# Shaping a minibinder against a Bilophila wadsworthia RNA helicase

The target was this RNA helicase sequence, possibly a single domain of the protein: MGEIWIGLDLLSAYIGEEGAIAFCKEFGGVSTYIPHNPQQAGRIADVVGMSCAETLSHQLGGCNITTPTSCKRVLKRLQVERLLVSGKSPRRCAFEVGCTERYARTIARQIKEILSEQSD

The starting design was an 84-residue minibinder: SLAARRKAAMKEMRKLAKQARRMMRKGMKKPPSPKEVKAMQKLLAKMAPAQAKLLKLFAGQRLRSHRENSRLIYLFALFIKANA

The site had two main patches. Binder helix 2 and the following loop lay against target Gly2 to Trp5, Leu10, Tyr14 and the region around Gln59. Binder helices 1 and 3 met the target helices bearing Glu81, Val85, Ile114 and Leu115, with helix 3 also reaching back to Asp9 and Leu10. All structures and binding changes here are computational predictions, not experimental observations.

## The loop and the face of helix 3

The first variant, G60A, was predicted to be neutral and was not kept. This binder loop position made a backbone-to-backbone hydrogen bond with target Glu3 as either glycine or alanine, a contact that needs no particular side chain.

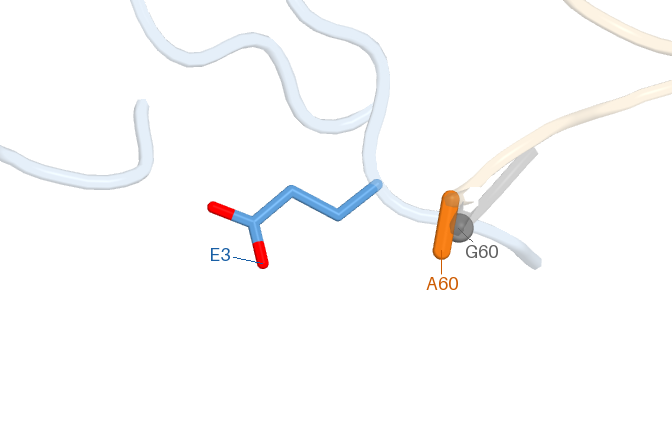
G60A beside target Glu3, with the old side chain in gray, the new one in orange and target residues in blue. The close-ups each come from a single predicted structure, whose polar contacts are dashed; some don't hold up in repeat predictions, and the text doesn't count them.

Y74F, in helix 3, was predicted to improve binding. Without its hydroxyl, the ring still rested against target Asp9, Ser12 and Leu78, and it also touched Glu81. Binder Arg71 gained a salt bridge to target Asp9 while leaving Ile114. Partly burying a hydroxyl is costly without a good hydrogen-bond partner, which may explain the preference. This variant became the working design.

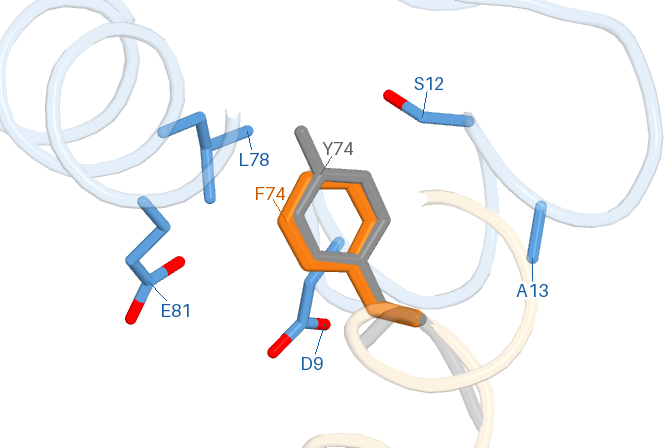
Y74F among target Asp9, Ser12, Ala13, Leu78 and Glu81.

Pairing K18H in helix 1 with F79I in helix 3 left predicted binding about the same, and neither was retained. Binder Lys18 had only grazed target Asp120, so histidine had little to lose. Ile79 preserved the hydrophobic contact with target Val85, although binder Met24 slipped away from that residue.

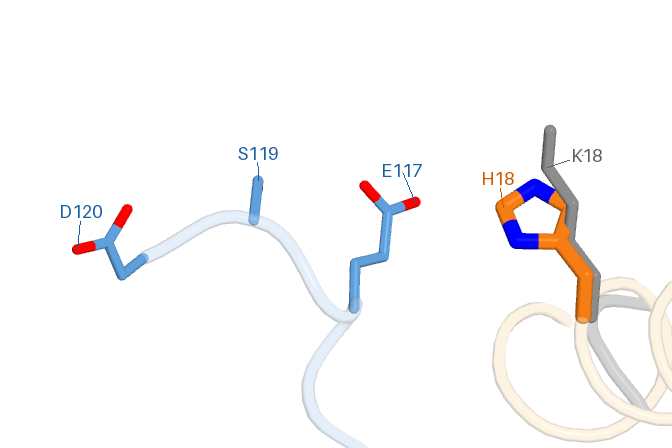
K18H near target Glu117, Ser119 and Asp120.

A82I, near the end of helix 3, was also predicted to be neutral. Isoleucine reached target Val85 as well as Ser86, and binder Arg21 engaged target Ser119 and Asp120. Losses at binder positions 70, 71 and 74 may have offset those gains. Alanine stayed.

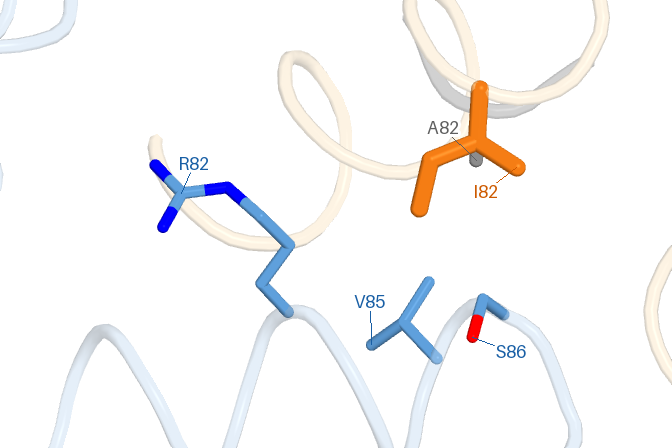
A82I with target Arg82, Val85 and Ser86.

The helix 3 substitutions L78T and K81E together were predicted to boost binding, and both entered the working design. Binder Leu78 had touched target Arg82, whereas threonine touched both Arg82 and Val85. Binder position 81 went from no steady contact to a glancing one with Arg82. A negative charge near that arginine plausibly suited it better than a positive one, but neither substitution was tested alone.

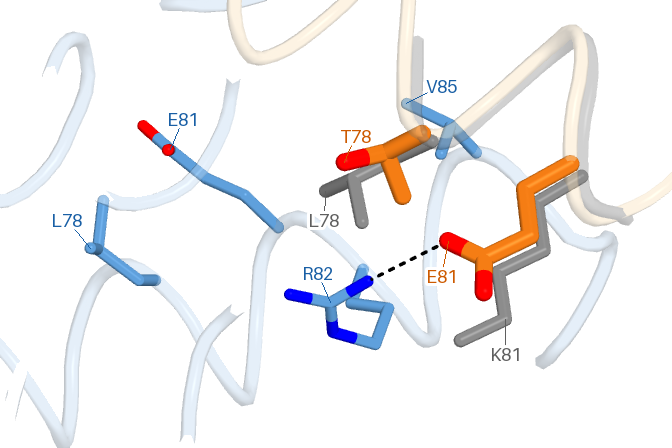
Binder substitutions L78T and K81E opposite target Leu78, Glu81, Arg82 and Val85.

Combining A52T in helix 2 with L75F in helix 3 was predicted to impair binding, so both were dropped. Thr52 added hydrogen bonds to target Tyr14 and Gln59, and Phe75 added target Val85 to leucine's contacts with Glu81, Ile111 and Ile114. However, binder Ala48 lost its hold on Tyr14, and binder Lys56 lost its bond to the Gln59 backbone. One or both larger side chains may have displaced helix 2.

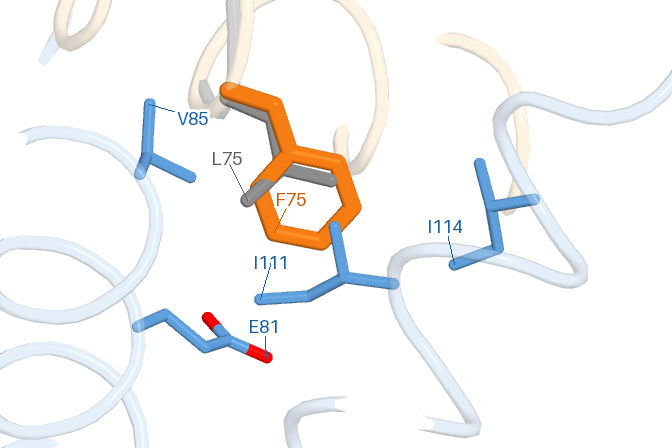
L75F against target Glu81, Val85, Ile111 and Ile114.

## Helix 1 and the target's tail

R25L made no appreciable difference to predicted binding and was set aside. Leucine still lay against target Leu115 but could not reproduce arginine's hydrogen bond to its backbone, suggesting that the bond contributed little.

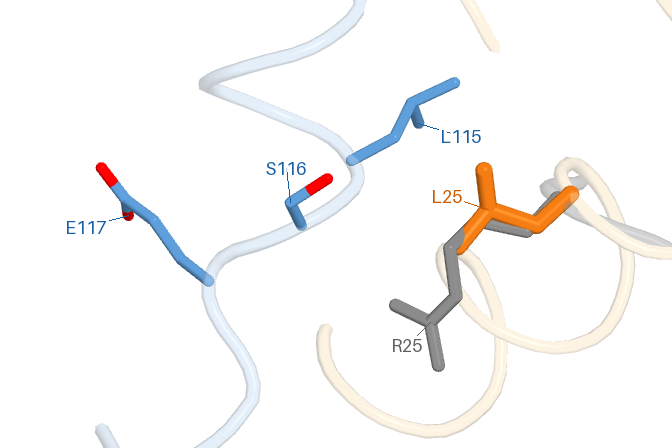
R25L alongside target Leu115, Ser116 and Glu117.

With R21Q, the design was about as likely to bind, by the model. Glutamine gave up the salt bridge to target Asp120 and the contact with Glu117, but stayed against Leu115 and hydrogen-bonded to the backbone of Ser116 as well as Ile114. The polar interactions may have been a roughly even trade. Arginine remained.

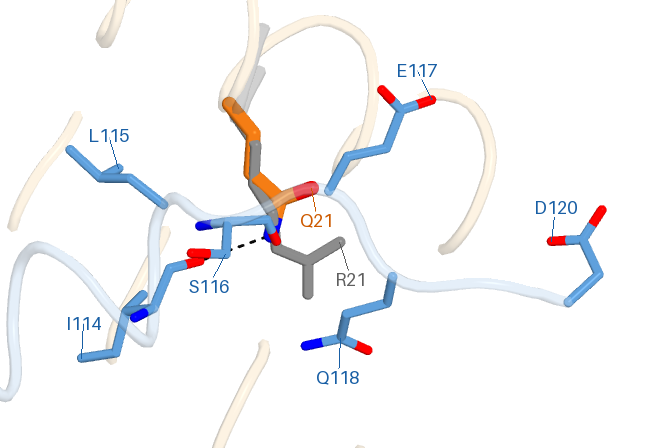
R21Q beside target Ile114 through Gln118, and Asp120.

## Around target Asp9 and Leu10

A52I with F74I was predicted to diminish binding sharply, and the pair was discarded. Binder position 52 moved from target Gln59 to Tyr14 and Leu60. Ile74 kept the ring's target neighbors, Asp9, Ser12 and Leu78, and added Ala13. These contacts do not explain so large a loss; a branched side chain might have fitted poorly at either position.

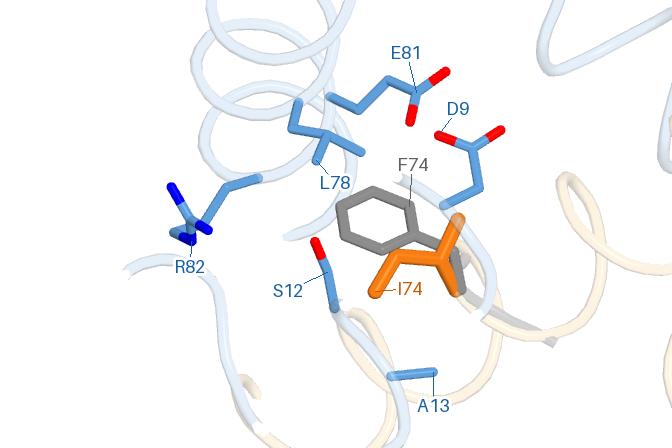
F74I among target Asp9, Ser12, Ala13, Leu78, Glu81 and Arg82.

On its own, F74D was predicted to be strongly deleterious. Aspartate hydrogen-bonded to the backbone of target Leu10, but lost the packing against Ser12 and Leu78 and put a negative charge near target Asp9 and Glu81. The binder loop also let go of target Gly2 and Glu3. Repulsion and lost hydrophobic surface probably both mattered, and Phe74 stayed.

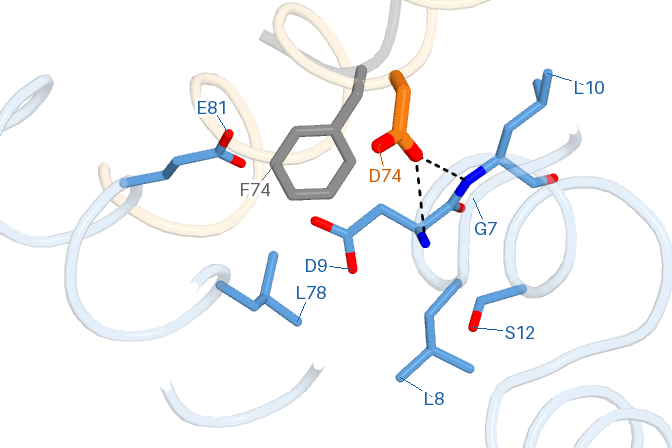
F74D with target Gly7 through Leu10, Ser12, Leu78 and Glu81.

Q19E plus S70G was neutral in the prediction and was not carried forward. Binder position 19, in helix 1, had no steady target contact either way. In helix 3, Ser70 had rested on target Leu10, while glycine only brushed Asp9 and Leu10, so the serine side chain appeared dispensable.

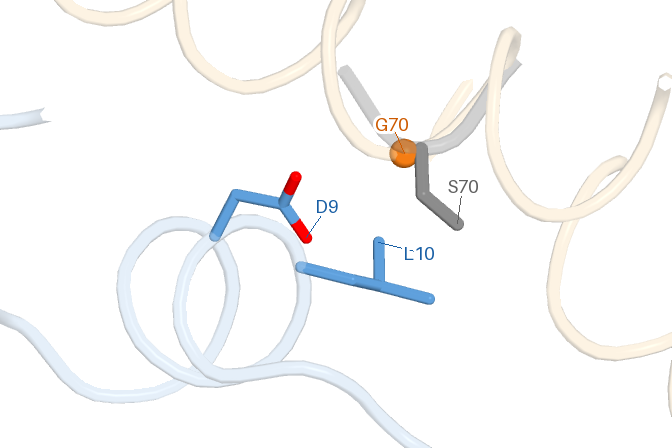
S70G next to target Asp9 and Leu10.

## From the target's first residues to its last helix

Together, L55V in helix 2 and A59I in the loop made the design less likely to bind, by the model, and were rejected. The shorter Val55 still met target Ile4, and Ile59 extended from target Gly2 onto Glu3 and Ile4, while binder Ser70 lost target Leu10. Valine's weaker helix preference or crowding at the loop could have been responsible.

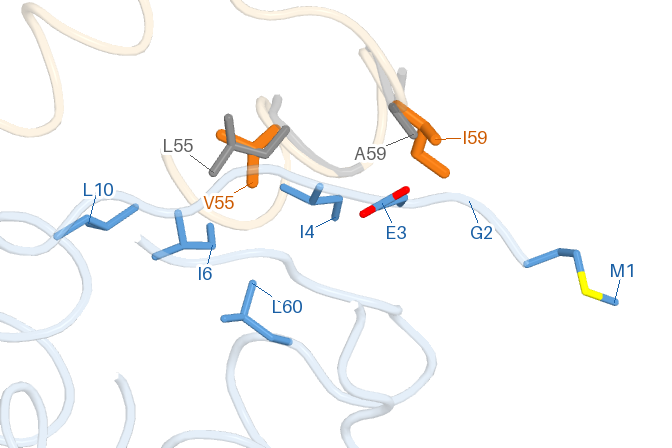
L55V and A59I near target Met1 through Ile4, Ile6, Leu10 and Leu60.

R14G, in helix 1, left predicted binding essentially unchanged. Neither residue made steady contact with the target, and the working design kept arginine.

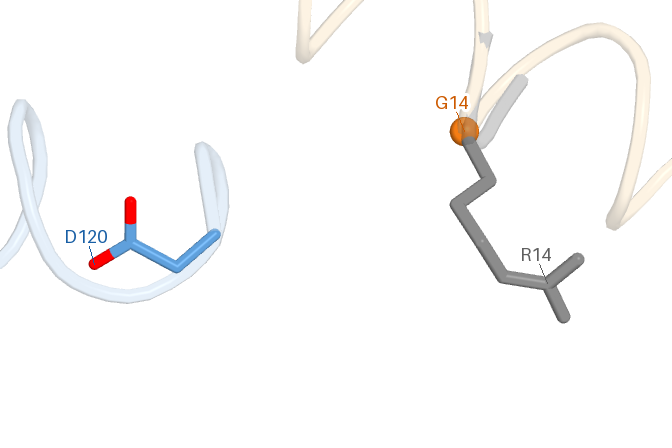
R14G shown with target Asp120.

M24K in helix 1 with R71N in helix 3 was predicted to be deleterious. Lys24 kept target Leu115 but lost Val85, placing a charge where methionine had met hydrophobic side chains, and binder Arg25 stopped packing against Leu115. Asn71 exchanged arginine's salt bridge to target Glu81 and hydrogen bond to Gln110 for hydrogen bonds to Asp9 and Glu81. Either substitution could have caused the decline, and neither was kept.

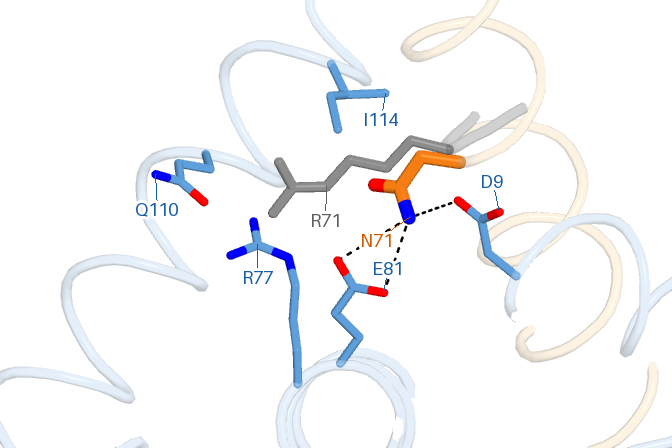
R71N among target Asp9, Arg77, Glu81, Gln110 and Ile114.

## Around target Ala13 and Tyr14

The model rated L55M with I73Y as neutral, and the working design stood. Met55 reached beyond target Ile4 to Ile6 and Leu10, while Tyr73, in helix 3, extended from target Leu10 to Ala13 and Tyr14. Meanwhile binder Ala48 lost Tyr14 and binder Phe74 lost target Ser12, so the new packing may simply have replaced the old.

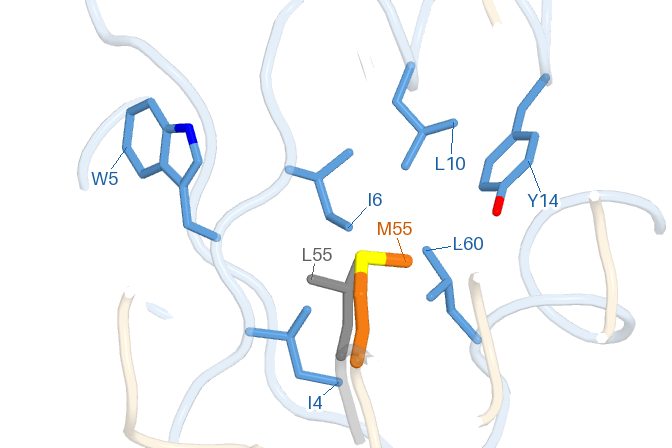
L55M with target Ile4, Trp5, Ile6, Leu10, Tyr14 and Leu60.

A48K, in helix 2, was predicted to be beneficial and joined the working design. Lysine preserved alanine's packing and backbone hydrogen bond with target Tyr14, and added a hydrogen bond to the backbone of target Ala13. Its long, flexible side chain apparently reached a new partner without disturbing existing ones.

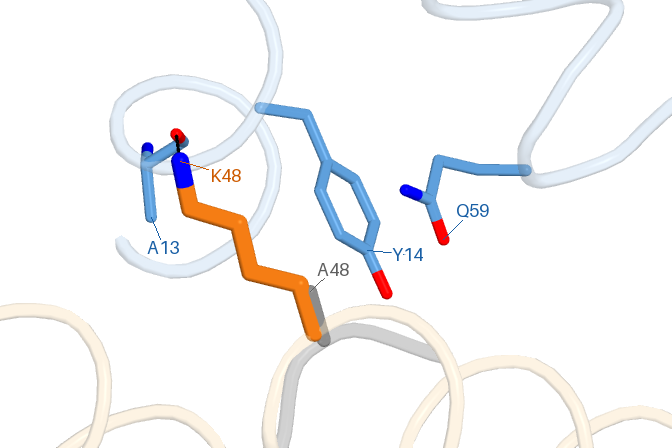
A48K beside target Ala13, Tyr14 and Gln59.

A52S had little effect on predicted binding and was not adopted. Serine stayed against target Gln59 and added hydrogen bonds to it and to Tyr14. Those bonds may only have repaid the cost of taking the hydroxyl out of water.

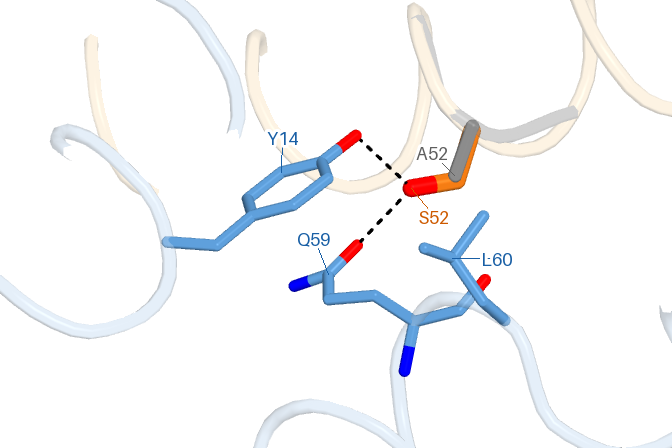
A52S near target Tyr14, Gln59 and Leu60.

Making S70N and I73W together was predicted to impair binding severely, and both were discarded. Asn70 still touched target Leu10, and Trp73 spread from Leu10 to Ala13 and Tyr14. Binder Lys48 lost its bond to Ala13, and binder Lys56 lost target Ile4. Crowding is plausible, but tyrosine had reached the same residues in a neutral variant, so the contacts alone cannot place the blame on tryptophan.

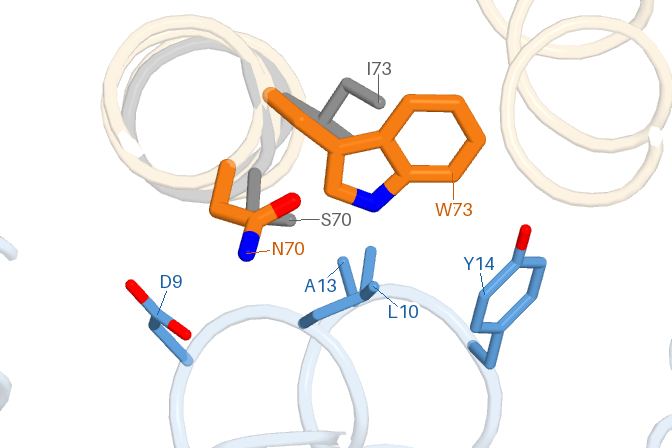
S70N and I73W against target Asp9, Leu10, Ala13 and Tyr14.

## Target Val85 and Leu115

M24F with S70A was predicted to be neutral and was not retained. Phe24 met target Val85 and Leu115 as methionine had, and Ala70 stayed on target Leu10. Binder Arg25 and Lys56 lost packing with target Glu117 and Ile4, respectively. The salt bridge from binder Arg71 to target Asp9 reappeared, but it had accompanied gains and losses alike and was a poor guide.

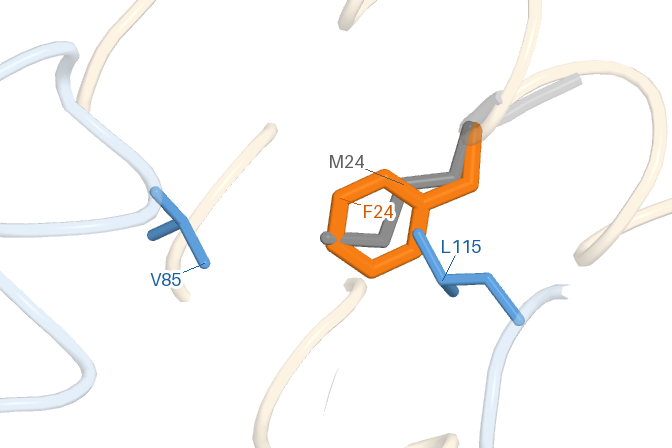
M24F beside target Val85 and Leu115.

## The interface as a whole

The best design carried A48K, Y74F, L78T and K81E, and by the model it was far more likely to bind than the starting design, with a confidently predicted interface.

Its sequence was: SLAARRKAAMKEMRKLAKQARRMMRKGMKKPPSPKEVKAMQKLLAKMKPAQAKLLKLFAGQRLRSHRENSRLIFLFATFIEANA

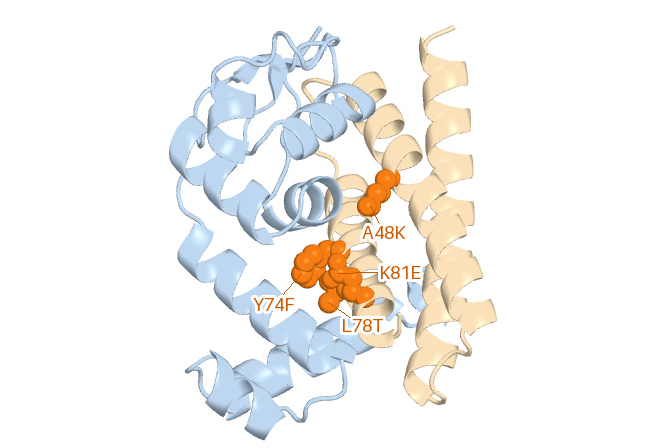
The final complex, with the target in pale blue, the binder in pale orange and the side chains that differ from the start as orange spheres.

On binder helix 3, the predictions favored phenylalanine at 74, a nonpolar ring against target Asp9, Ser12 and Leu78. They also favored threonine at 78 and glutamate at 81, as a pair, near target Arg82. On helix 2 they favored lysine at 48, long enough to reach the backbone of target Ala13, and accepted a small alanine or serine at 52.

Hydrophobic packing supported much of the remaining modelled interface: binder Met24 and Phe79 on target Val85, binder Leu55 on target Ile4, binder Ile73 on target Leu10, and binder Leu72 and Leu75 on target Ile114. Binder Arg71 supplied a salt bridge to target Glu81, while binder positions 14, 21 and 25 tolerated the substitutions tried.

The clearest thing to avoid was a negative charge at binder position 74. The predictions also disfavored, though only in paired substitutions, branched residues at 52 alongside changes at 74 or 75, larger residues at both 70 and 73, valine at 55 with isoleucine at 59, and lysine at 24 with asparagine at 71. Overall, they favored side chains that suited the local charge and space while leaving neighboring contacts largely intact.